# Nanobody substitutions against a saccharopine dehydrogenase domain

Our target was the saccharopine dehydrogenase NADP-binding domain-containing protein from Vagococcus fluvialis.

Target sequence: MKNKLLIIGGHGAVGSIILKDLIRKGIPESKIVIAGRNKEKMAAFIKKEKLAIDYLTLDIHQPVDKEVLKDIRMILMCIDQVGTEFVSELINLKIDYVDIYS

Starting nanobody, numbered sequentially along the chain: QVQLVETGGGLVQAGGSLRLSCAASGNIDDIVLLGWFRQAPGKQRELVAAITYLDSIFYADSVKGRFTISRDNTKGSVYLQMNSLKPEDTAVYYCAAVVLGGGDFFEPYWGRGTQVTVSS

This is the structural model for those sequences.
């Protein structure tokens, strides 16, 4: 079931602001996942902010593992994706995509 | 359901200014993020500016200092003041909203776009 929002870079400067604003709107934390390359930084961020969200280790410079994204309805991109095939692969998976970084 | 209508595009000389407006209607209380995106021919659609329902604001580096996003909390409108325009700002500009849908958890909505052409 595709029912989750994935925030790539959700522990970073831009992504954390968006994440917190969405939680204040009333989005259940169980529907939010953050992603990045460094699991230790994401886990520390989640603990520091006392959040009940999941995280994924994901490198957008590598081919997309569709099983990792199976529950994702929409992606908010909060890191630089220029020079990758990531967005093209999302179209094939029918995942909605909004890029906040540029 | 949300509907977005852009106005304010046109032809302008380099160094000039334009103000884009986006009127949102429908279930506007469900909007969590509003933004302006642009697409030049042969390019990917890219962020120009975004604003959350709590007025957190984000700009693309290429427009920072030249463009200003704002919204009218009472009317569901979002605006883009574009100053010091350059030929590379030429694109179709789209208003977009991210909405918490009832049956769908998240839905993006897009306007039809408005052409901005900056001549040298």

Every structure and outcome here came from a computed prediction, and none was measured.

## 1. V32Q+F58T

We begin with the starting design as parent. Its V32, in CDR1, rested against target L22 and K25, while F58, in CDR2, covered target V14, I17, I18 and I100. In terms of predicted binding, V32Q+F58T was a large step backward. No reliable pose emerged, perhaps because both substitutions put polar groups against nonpolar surface.

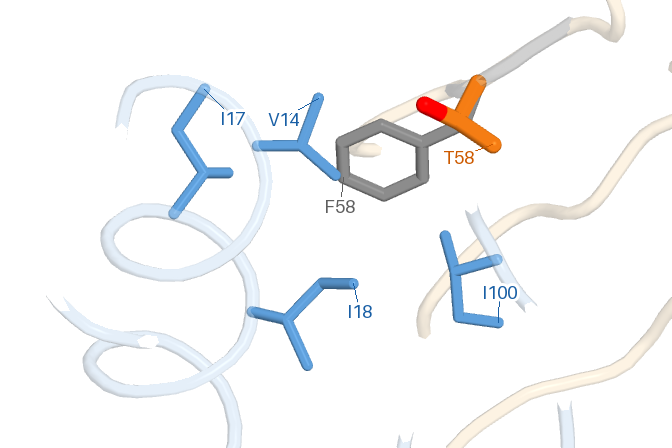
F58T laid onto the parent's pose beside target V14, I17, I18 and I100, with the old side chain gray, the new one orange and target residues blue. In every panel, a dashed line is a polar contact in that particular model; the discussion ignores those that don't recur across predictions.

## 2. S56N+F58K

In CDR2, S56 hydrogen-bonded to target D21, and F58 lay on the hydrophobic patch around target I17. The prediction for S56N+F58K: probably a much worse binder. It could not be placed with confidence. A charge on that patch seems the likelier cause, since asparagine can still donate a hydrogen bond.

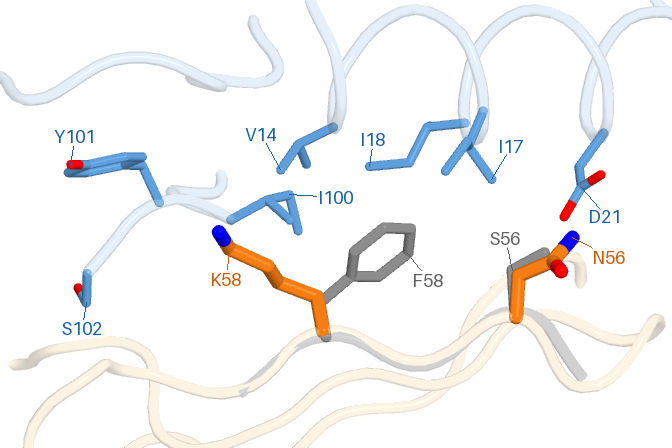
S56N+F58K laid onto the parent's pose, near target V14, I17, I18, D21 and I100.

## 3. F58L+F106L

Here F58 left the same patch, along with F106, which reached from CDR3 to target K4, L5, I27 and M74. The modelled interface was likely far worse than the parent's, and the pose was uncertain. Leucine is also hydrophobic, so one or both sites may need a ring's size and shape.

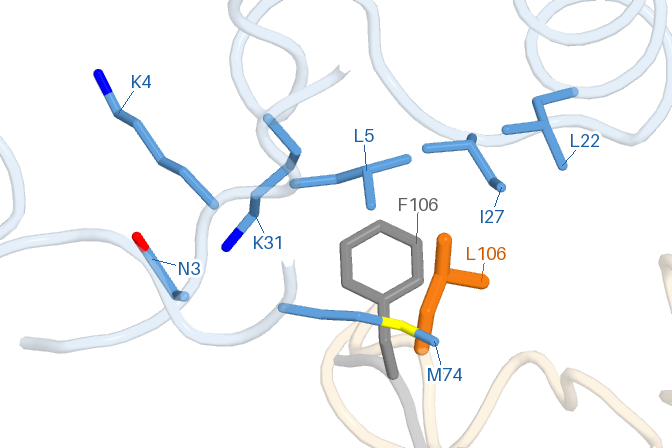
F106L among target K4, L5, I27, K31 and M74.

## 4. S56Y+P108H

This variant replaced S56, the partner of target D21, and CDR3's P108, which sat against target M74 and D96. For predicted binding, it was a major setback, with no dependable pose. Either bulkier side chain might have crowded the interface.

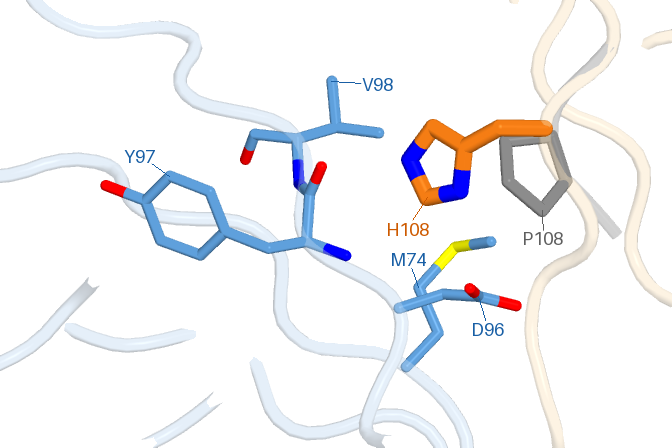
P108H laid onto the parent's pose beside target M74, D96, Y97 and V98.

## 5. L54Y+L100F

CDR2's L54 leaned on target D21 and R24, and CDR3's L100 on target I27. The computed verdict on L54Y+L100F: probably a much better binder. It became the parent.

Y54 added contact with target K25 and a hydrogen bond to the backbone of target R24. F100 spread across target I27, P28 and K31, and binder D104 gained a backbone hydrogen bond to that lysine. Binder Y53 lost its contacts with target D21, and framework Q44 its bond to target Q81. The rings' wider coverage plausibly outweighed those losses, though neither was tested alone.

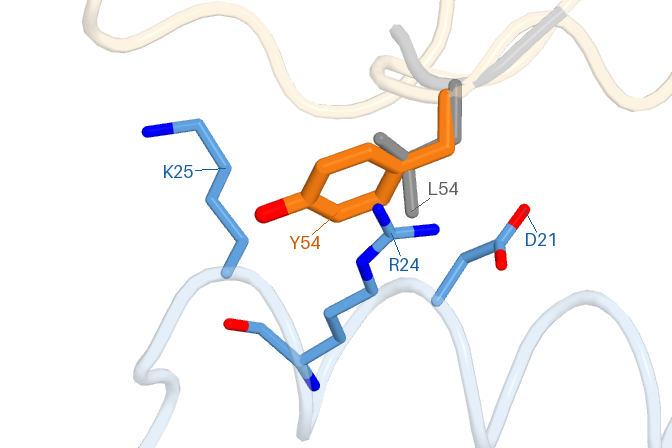
L54Y beside target D21, R24 and K25.

## 6. Y54L+D104T+E107Q

Now Y54 gave up its place along target D21, R24 and K25. In CDR3, D104 had been bonded to target K31, while E107 only grazed target R73 and M74. The predicted interface was likely equal to the parent's, so the parent stayed.

L54 kept only target D21 and R24, and T104 and Q107 made glancing contacts. That hints that F100 supplied much of the previous gain.

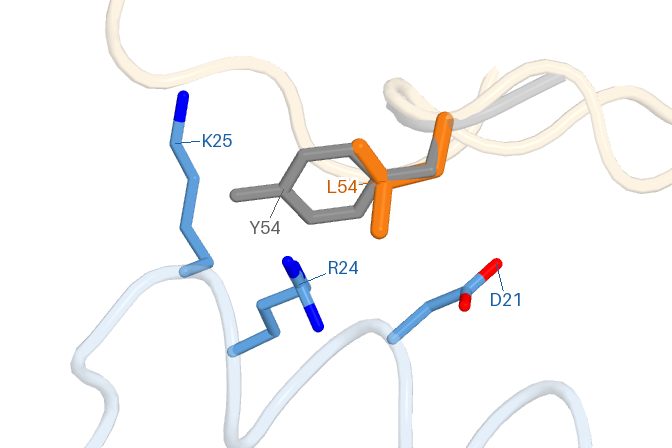
Y54L beside target D21, R24 and K25.

## 7. D104E+F105R

D104 held target K31 through a backbone hydrogen bond, and its neighbor F105 rested on target N3. In predicted binding, D104E+F105R was neither a gain nor a loss, and was not kept. The longer E104 formed a salt bridge with target K31, but R105 brought positive charge near target R73. The two effects may have cancelled.

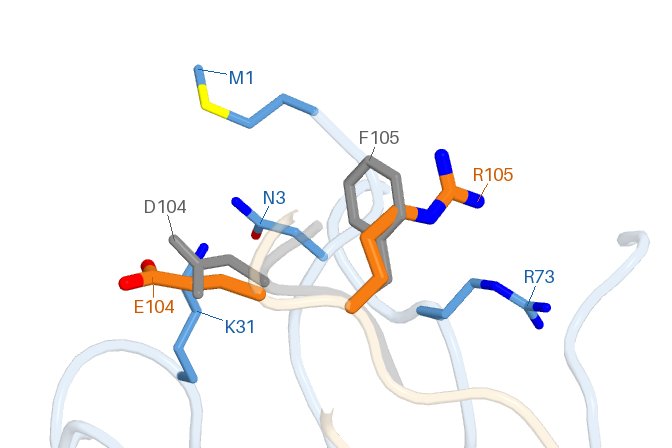
D104E+F105R near target N3, K31 and R73.

## 8. T52M+F106T

CDR2's T52 nestled against target D21 and hydrogen-bonded to it, while F106 contacted target K4, L5, I27, K31 and M74. The prediction: probably a far weaker binder, without a trustworthy pose. Methionine lacks the hydroxyl at 52, and threonine covers little surface at 106, so either could have been responsible.

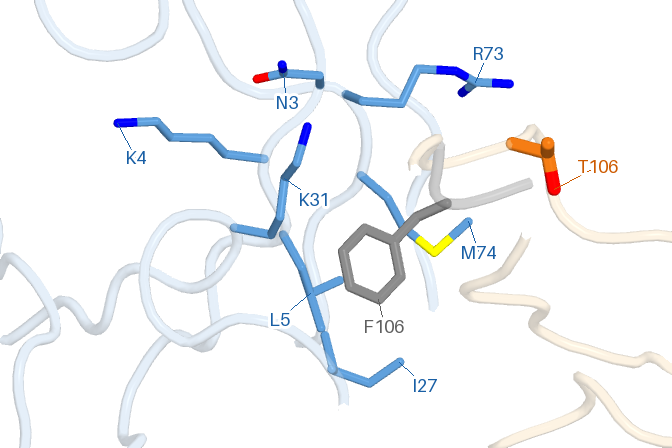
F106T laid onto the parent's pose among target K4, L5, I27, K31 and M74.

## 9. Y53F+F58S

In CDR2, Y53 lay against target K25, and F58 still covered its hydrophobic patch. The modelled interface was likely much poorer than the parent's.

F53 preserved its contact, whereas S58 merely brushed target V14, I100 and Y101. Binder L33 reached target L76 and binder E107 formed a salt bridge with target R73, evidently without compensating. The uncovered patch was the likeliest cause.

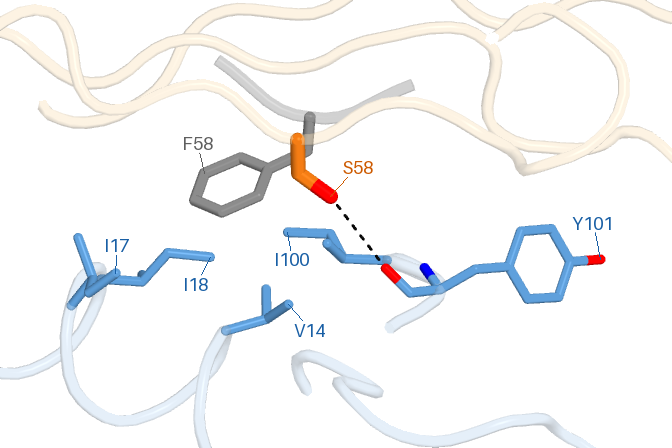
F58S beside target V14, I17, I18, I100 and Y101.

## 10. Y54S+S56R+F100H

Y54 lay along target D21, R24 and K25, S56 bonded to target D21, and F100 covered target I27, P28 and K31. Replacing all three was a long step backward in predicted binding.

S54 hydrogen-bonded to target D21, and R56 lay on target I17 without the old bond. H100 kept target I27 and bonded to target K31, but lost target P28. Binder Y53 gained backbone partners in target D21 and K25, while binder T52 lost its packing. The new hydrogen bonds apparently did not repay the lost nonpolar contact.

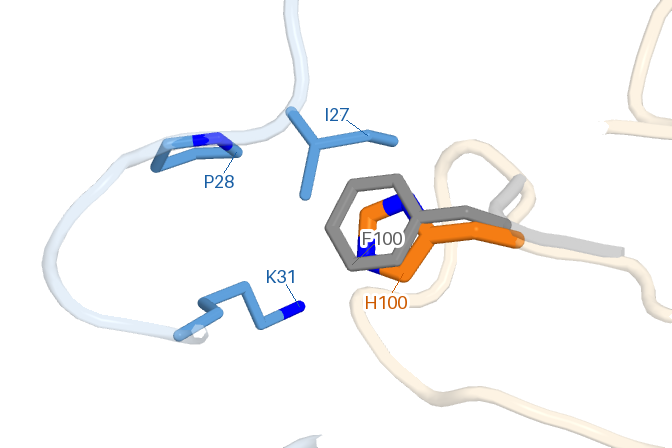
F100H beside target I27, P28 and K31.

## 11. Y54K+V98D

Next came Y54 again, from its place beside target R24, together with the binder's V98, which sat on target M74 from CDR3. The computed verdict: probably a much worse binder. No pose was convincing. Burying aspartate against methionine would be costly, though lysine near target R24 and K25 was also a suspect.

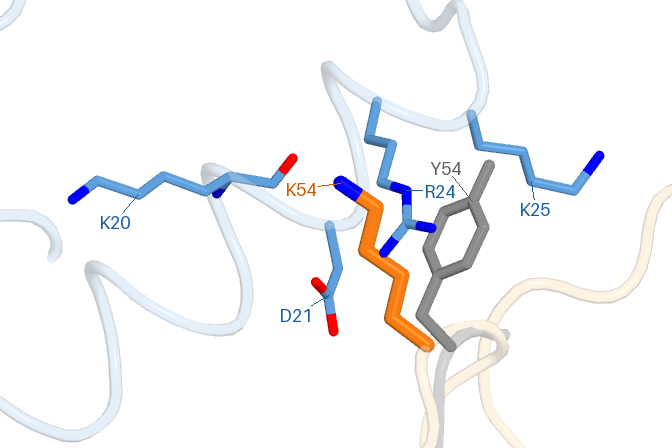
Y54K laid onto the parent's pose near target K20, D21, R24 and K25.

## 12. Y54K+Y59W

The same substitution beside target R24 was paired with one at CDR2's Y59, which had no consistent target contact. The predicted interface was likely on a par with the parent's, and the parent stayed.

K54 lay against target D21 and R24, W59 skimmed target S102, and binder Y53 gained hydrogen bonds to the backbone of target D21 and K25. With lysine tolerated here, V98D looked like the cause of the previous loss.

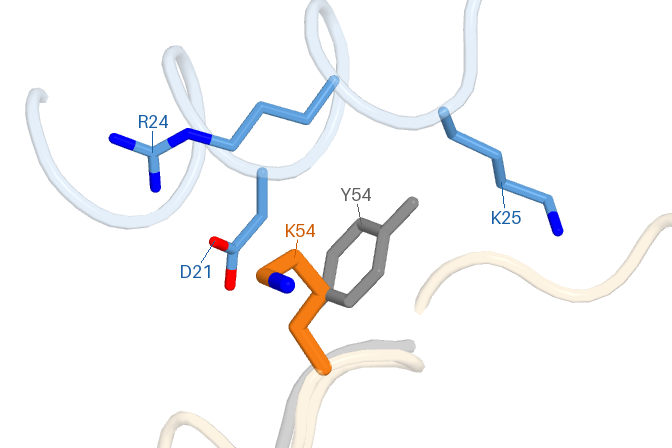
Y54K beside target D21, R24 and K25.

## 13. S56N+D104E

S56 bonded to target D21, and D104 to target K31. In terms of predicted binding, S56N+D104E was an improvement, and it became the parent.

N56 kept its bond and also reached target I17, while E104 added a salt bridge to its backbone bond. Binder Y53 and Y54 gained backbone hydrogen bonds to target D21, though Y54 lost its bond to target R24. Slightly longer side chains with similar chemistry may have fitted better, but the credit cannot be divided. The result also pointed to F58K as the trouble in variant 2.

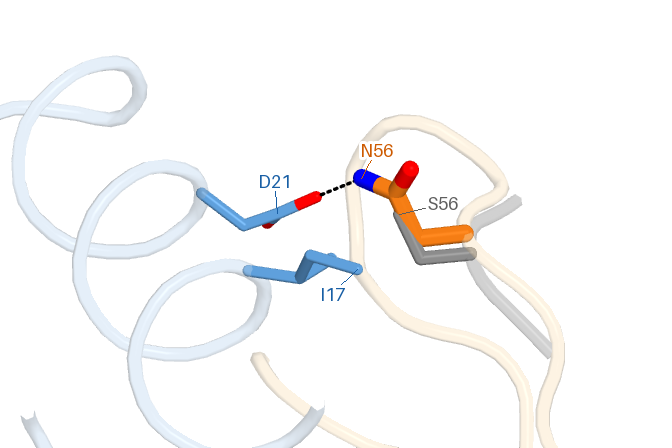
S56N beside target I17 and D21.

## 14. Y53R+F106I

Y53 rested on target K25, with a backbone bond to target D21, and F106 met target L5, I27, K31 and M74. The prediction: probably a far worse binder, with no settled pose. Arginine may have been repelled by target K25, and branched isoleucine may have filled the ring's space poorly.

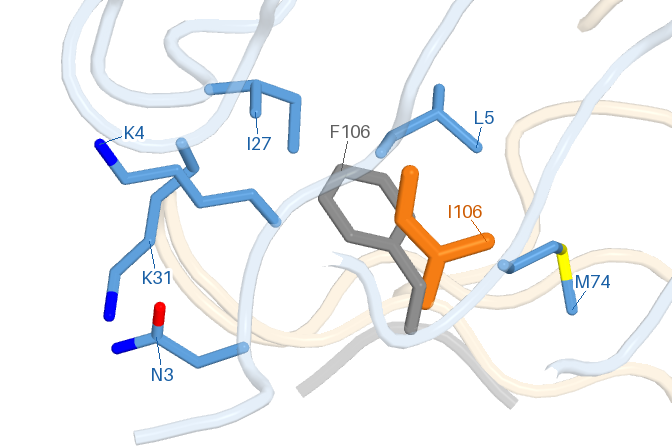
F106I laid onto the parent's pose among target L5, I27, K31 and M74.

## 15. Y53R+F106Y+P108A

This variant changed those same two aromatic residues, plus P108 beside target M74 and D96. Its modelled interface was likely far worse than the parent's, and its placement was unreliable. A hydroxyl at 106 might suit the nonpolar surroundings badly, but the accompanying substitutions left that unproven.

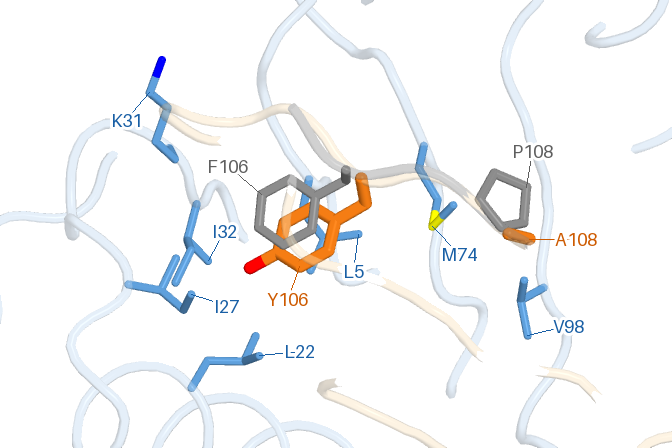
F106Y+P108A laid onto the parent's pose near target L5, I27, M74 and V98.

## 16. V32I+V98I

The binder's V32 touched target L22 and K25, and its V98 touched target M74. For predicted binding, V32I+V98I brought neither gain nor loss, so the parent stayed. I32 kept the same partners, and I98 also reached the target's own V98. Both sites apparently had room for an extra carbon but little to gain from it.

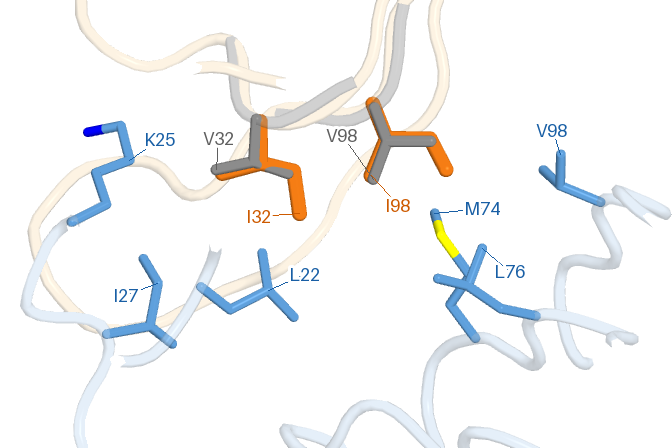
V32I+V98I near target L22, K25, M74 and V98.

## 17. T52H+D55R+E104Q

T52 bonded to target D21, which CDR2's D55 only grazed, and E104 held the salt bridge to target K31. The computed verdict: probably a much weaker binder.

The nanobody adopted a different pose. H52 still bonded to target D21 and also touched target I17, but R55 found no steady partner, and Q104 only skimmed the region around target N3 and R73. The lost salt bridge may have contributed, although variant 6 had tolerated an uncharged residue there.

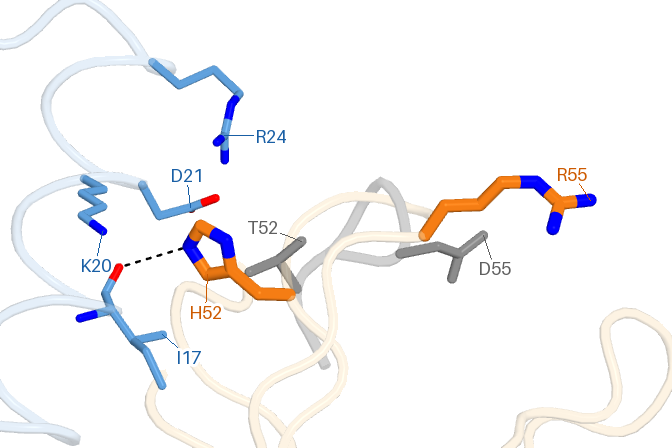
T52H+D55R near target I17, K20, D21 and R24, with the old binder laid onto the new pose.

## 18. V32I+V98I+P108L

The two binder valines, facing target L22, K25 and M74, now changed along with P108, which lay on target M74 and D96. The predicted interface was likely better than the parent's, and this variant took its place.

The isoleucines made the same contacts as in variant 16, L108 lay against target D96 and V98, and binder F58 picked up contact with target I100. Because the isoleucines alone had been neutral, P108L made the difference in this setting, probably by extending hydrophobic contact along the target's strand.

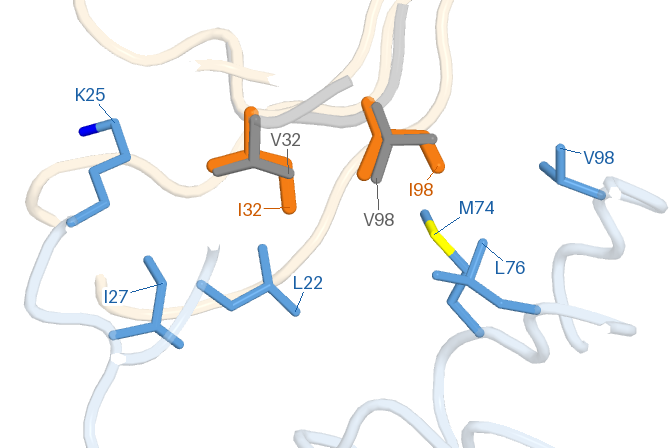
V32I+V98I near target L22, K25, M74, L76 and V98.

## 19. T52V+F106M

T52 still bonded to target D21, and F106 contacted target K4, L5, I27, K31 and M74, with a backbone bond to target R73. In predicted binding, T52V+F106M was a large step backward, and no credible pose appeared. Valine matches threonine's shape without its hydroxyl, and methionine lacks a rigid ring, so either loss could have mattered.

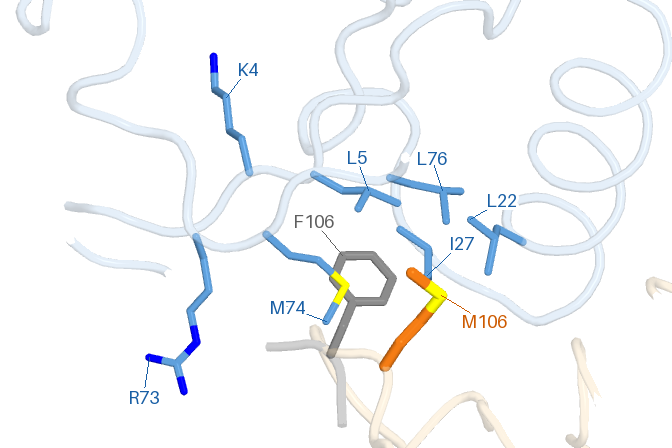
F106M among target K4, L5, I27, R73 and M74.

## What the predictions favor

The best design was variant 18, carrying V32I+L54Y+S56N+V98I+L100F+D104E+P108L. It had a confidently modelled interface and was predicted to bind far better than the start.

Final sequence: QVQLVETGGGLVQAGGSLRLSCAASGNIDDIILLGWFRQAPGKQRELVAAITYYDNIFYADSVKGRFTISRDNTKGSVYLQMNSLKPEDTAVYYCAAIVFGGGEFFELYWGRGTQVTVSS

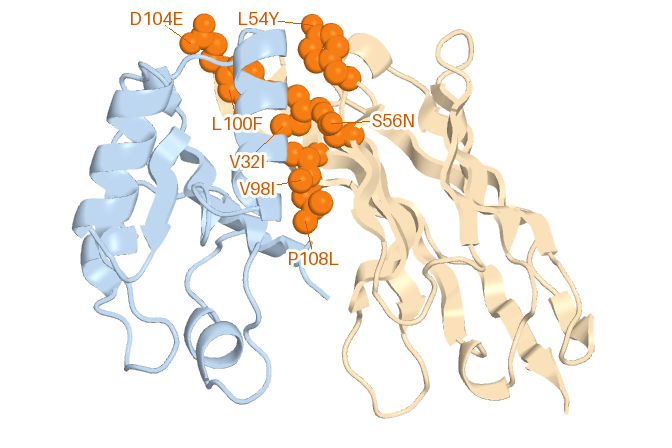
The final complex, with the target pale blue, the binder pale orange and side chains that differ from the start as orange spheres.

The predictions favor two phenylalanine anchors on the binder: F58 over target V14, I17, I18 and I100, and F106 against target L5, I27 and M74. Every variant replacing either fared far worse, though always with other substitutions present.

Around target D21, they favor compact hydrogen-bond donors, namely threonine at binder position 52 and asparagine or serine at 56. An aromatic residue at 53 suited target K25, while 54 accepted tyrosine, leucine or lysine. Near target K31, phenylalanine at binder position 100 looked valuable, and glutamate at 104 possibly helpful, although the final model showed only its backbone bond. Valine or isoleucine suited binder positions 32 and 98, and leucine at 108 suited target V98.

The predictions argue against shrinking either anchor, putting charge on the hydrophobic patches, or placing bulky residues at binder positions 52 and 56. Arginine at 53 or 105, beside the target's own positive charges, also appears best avoided.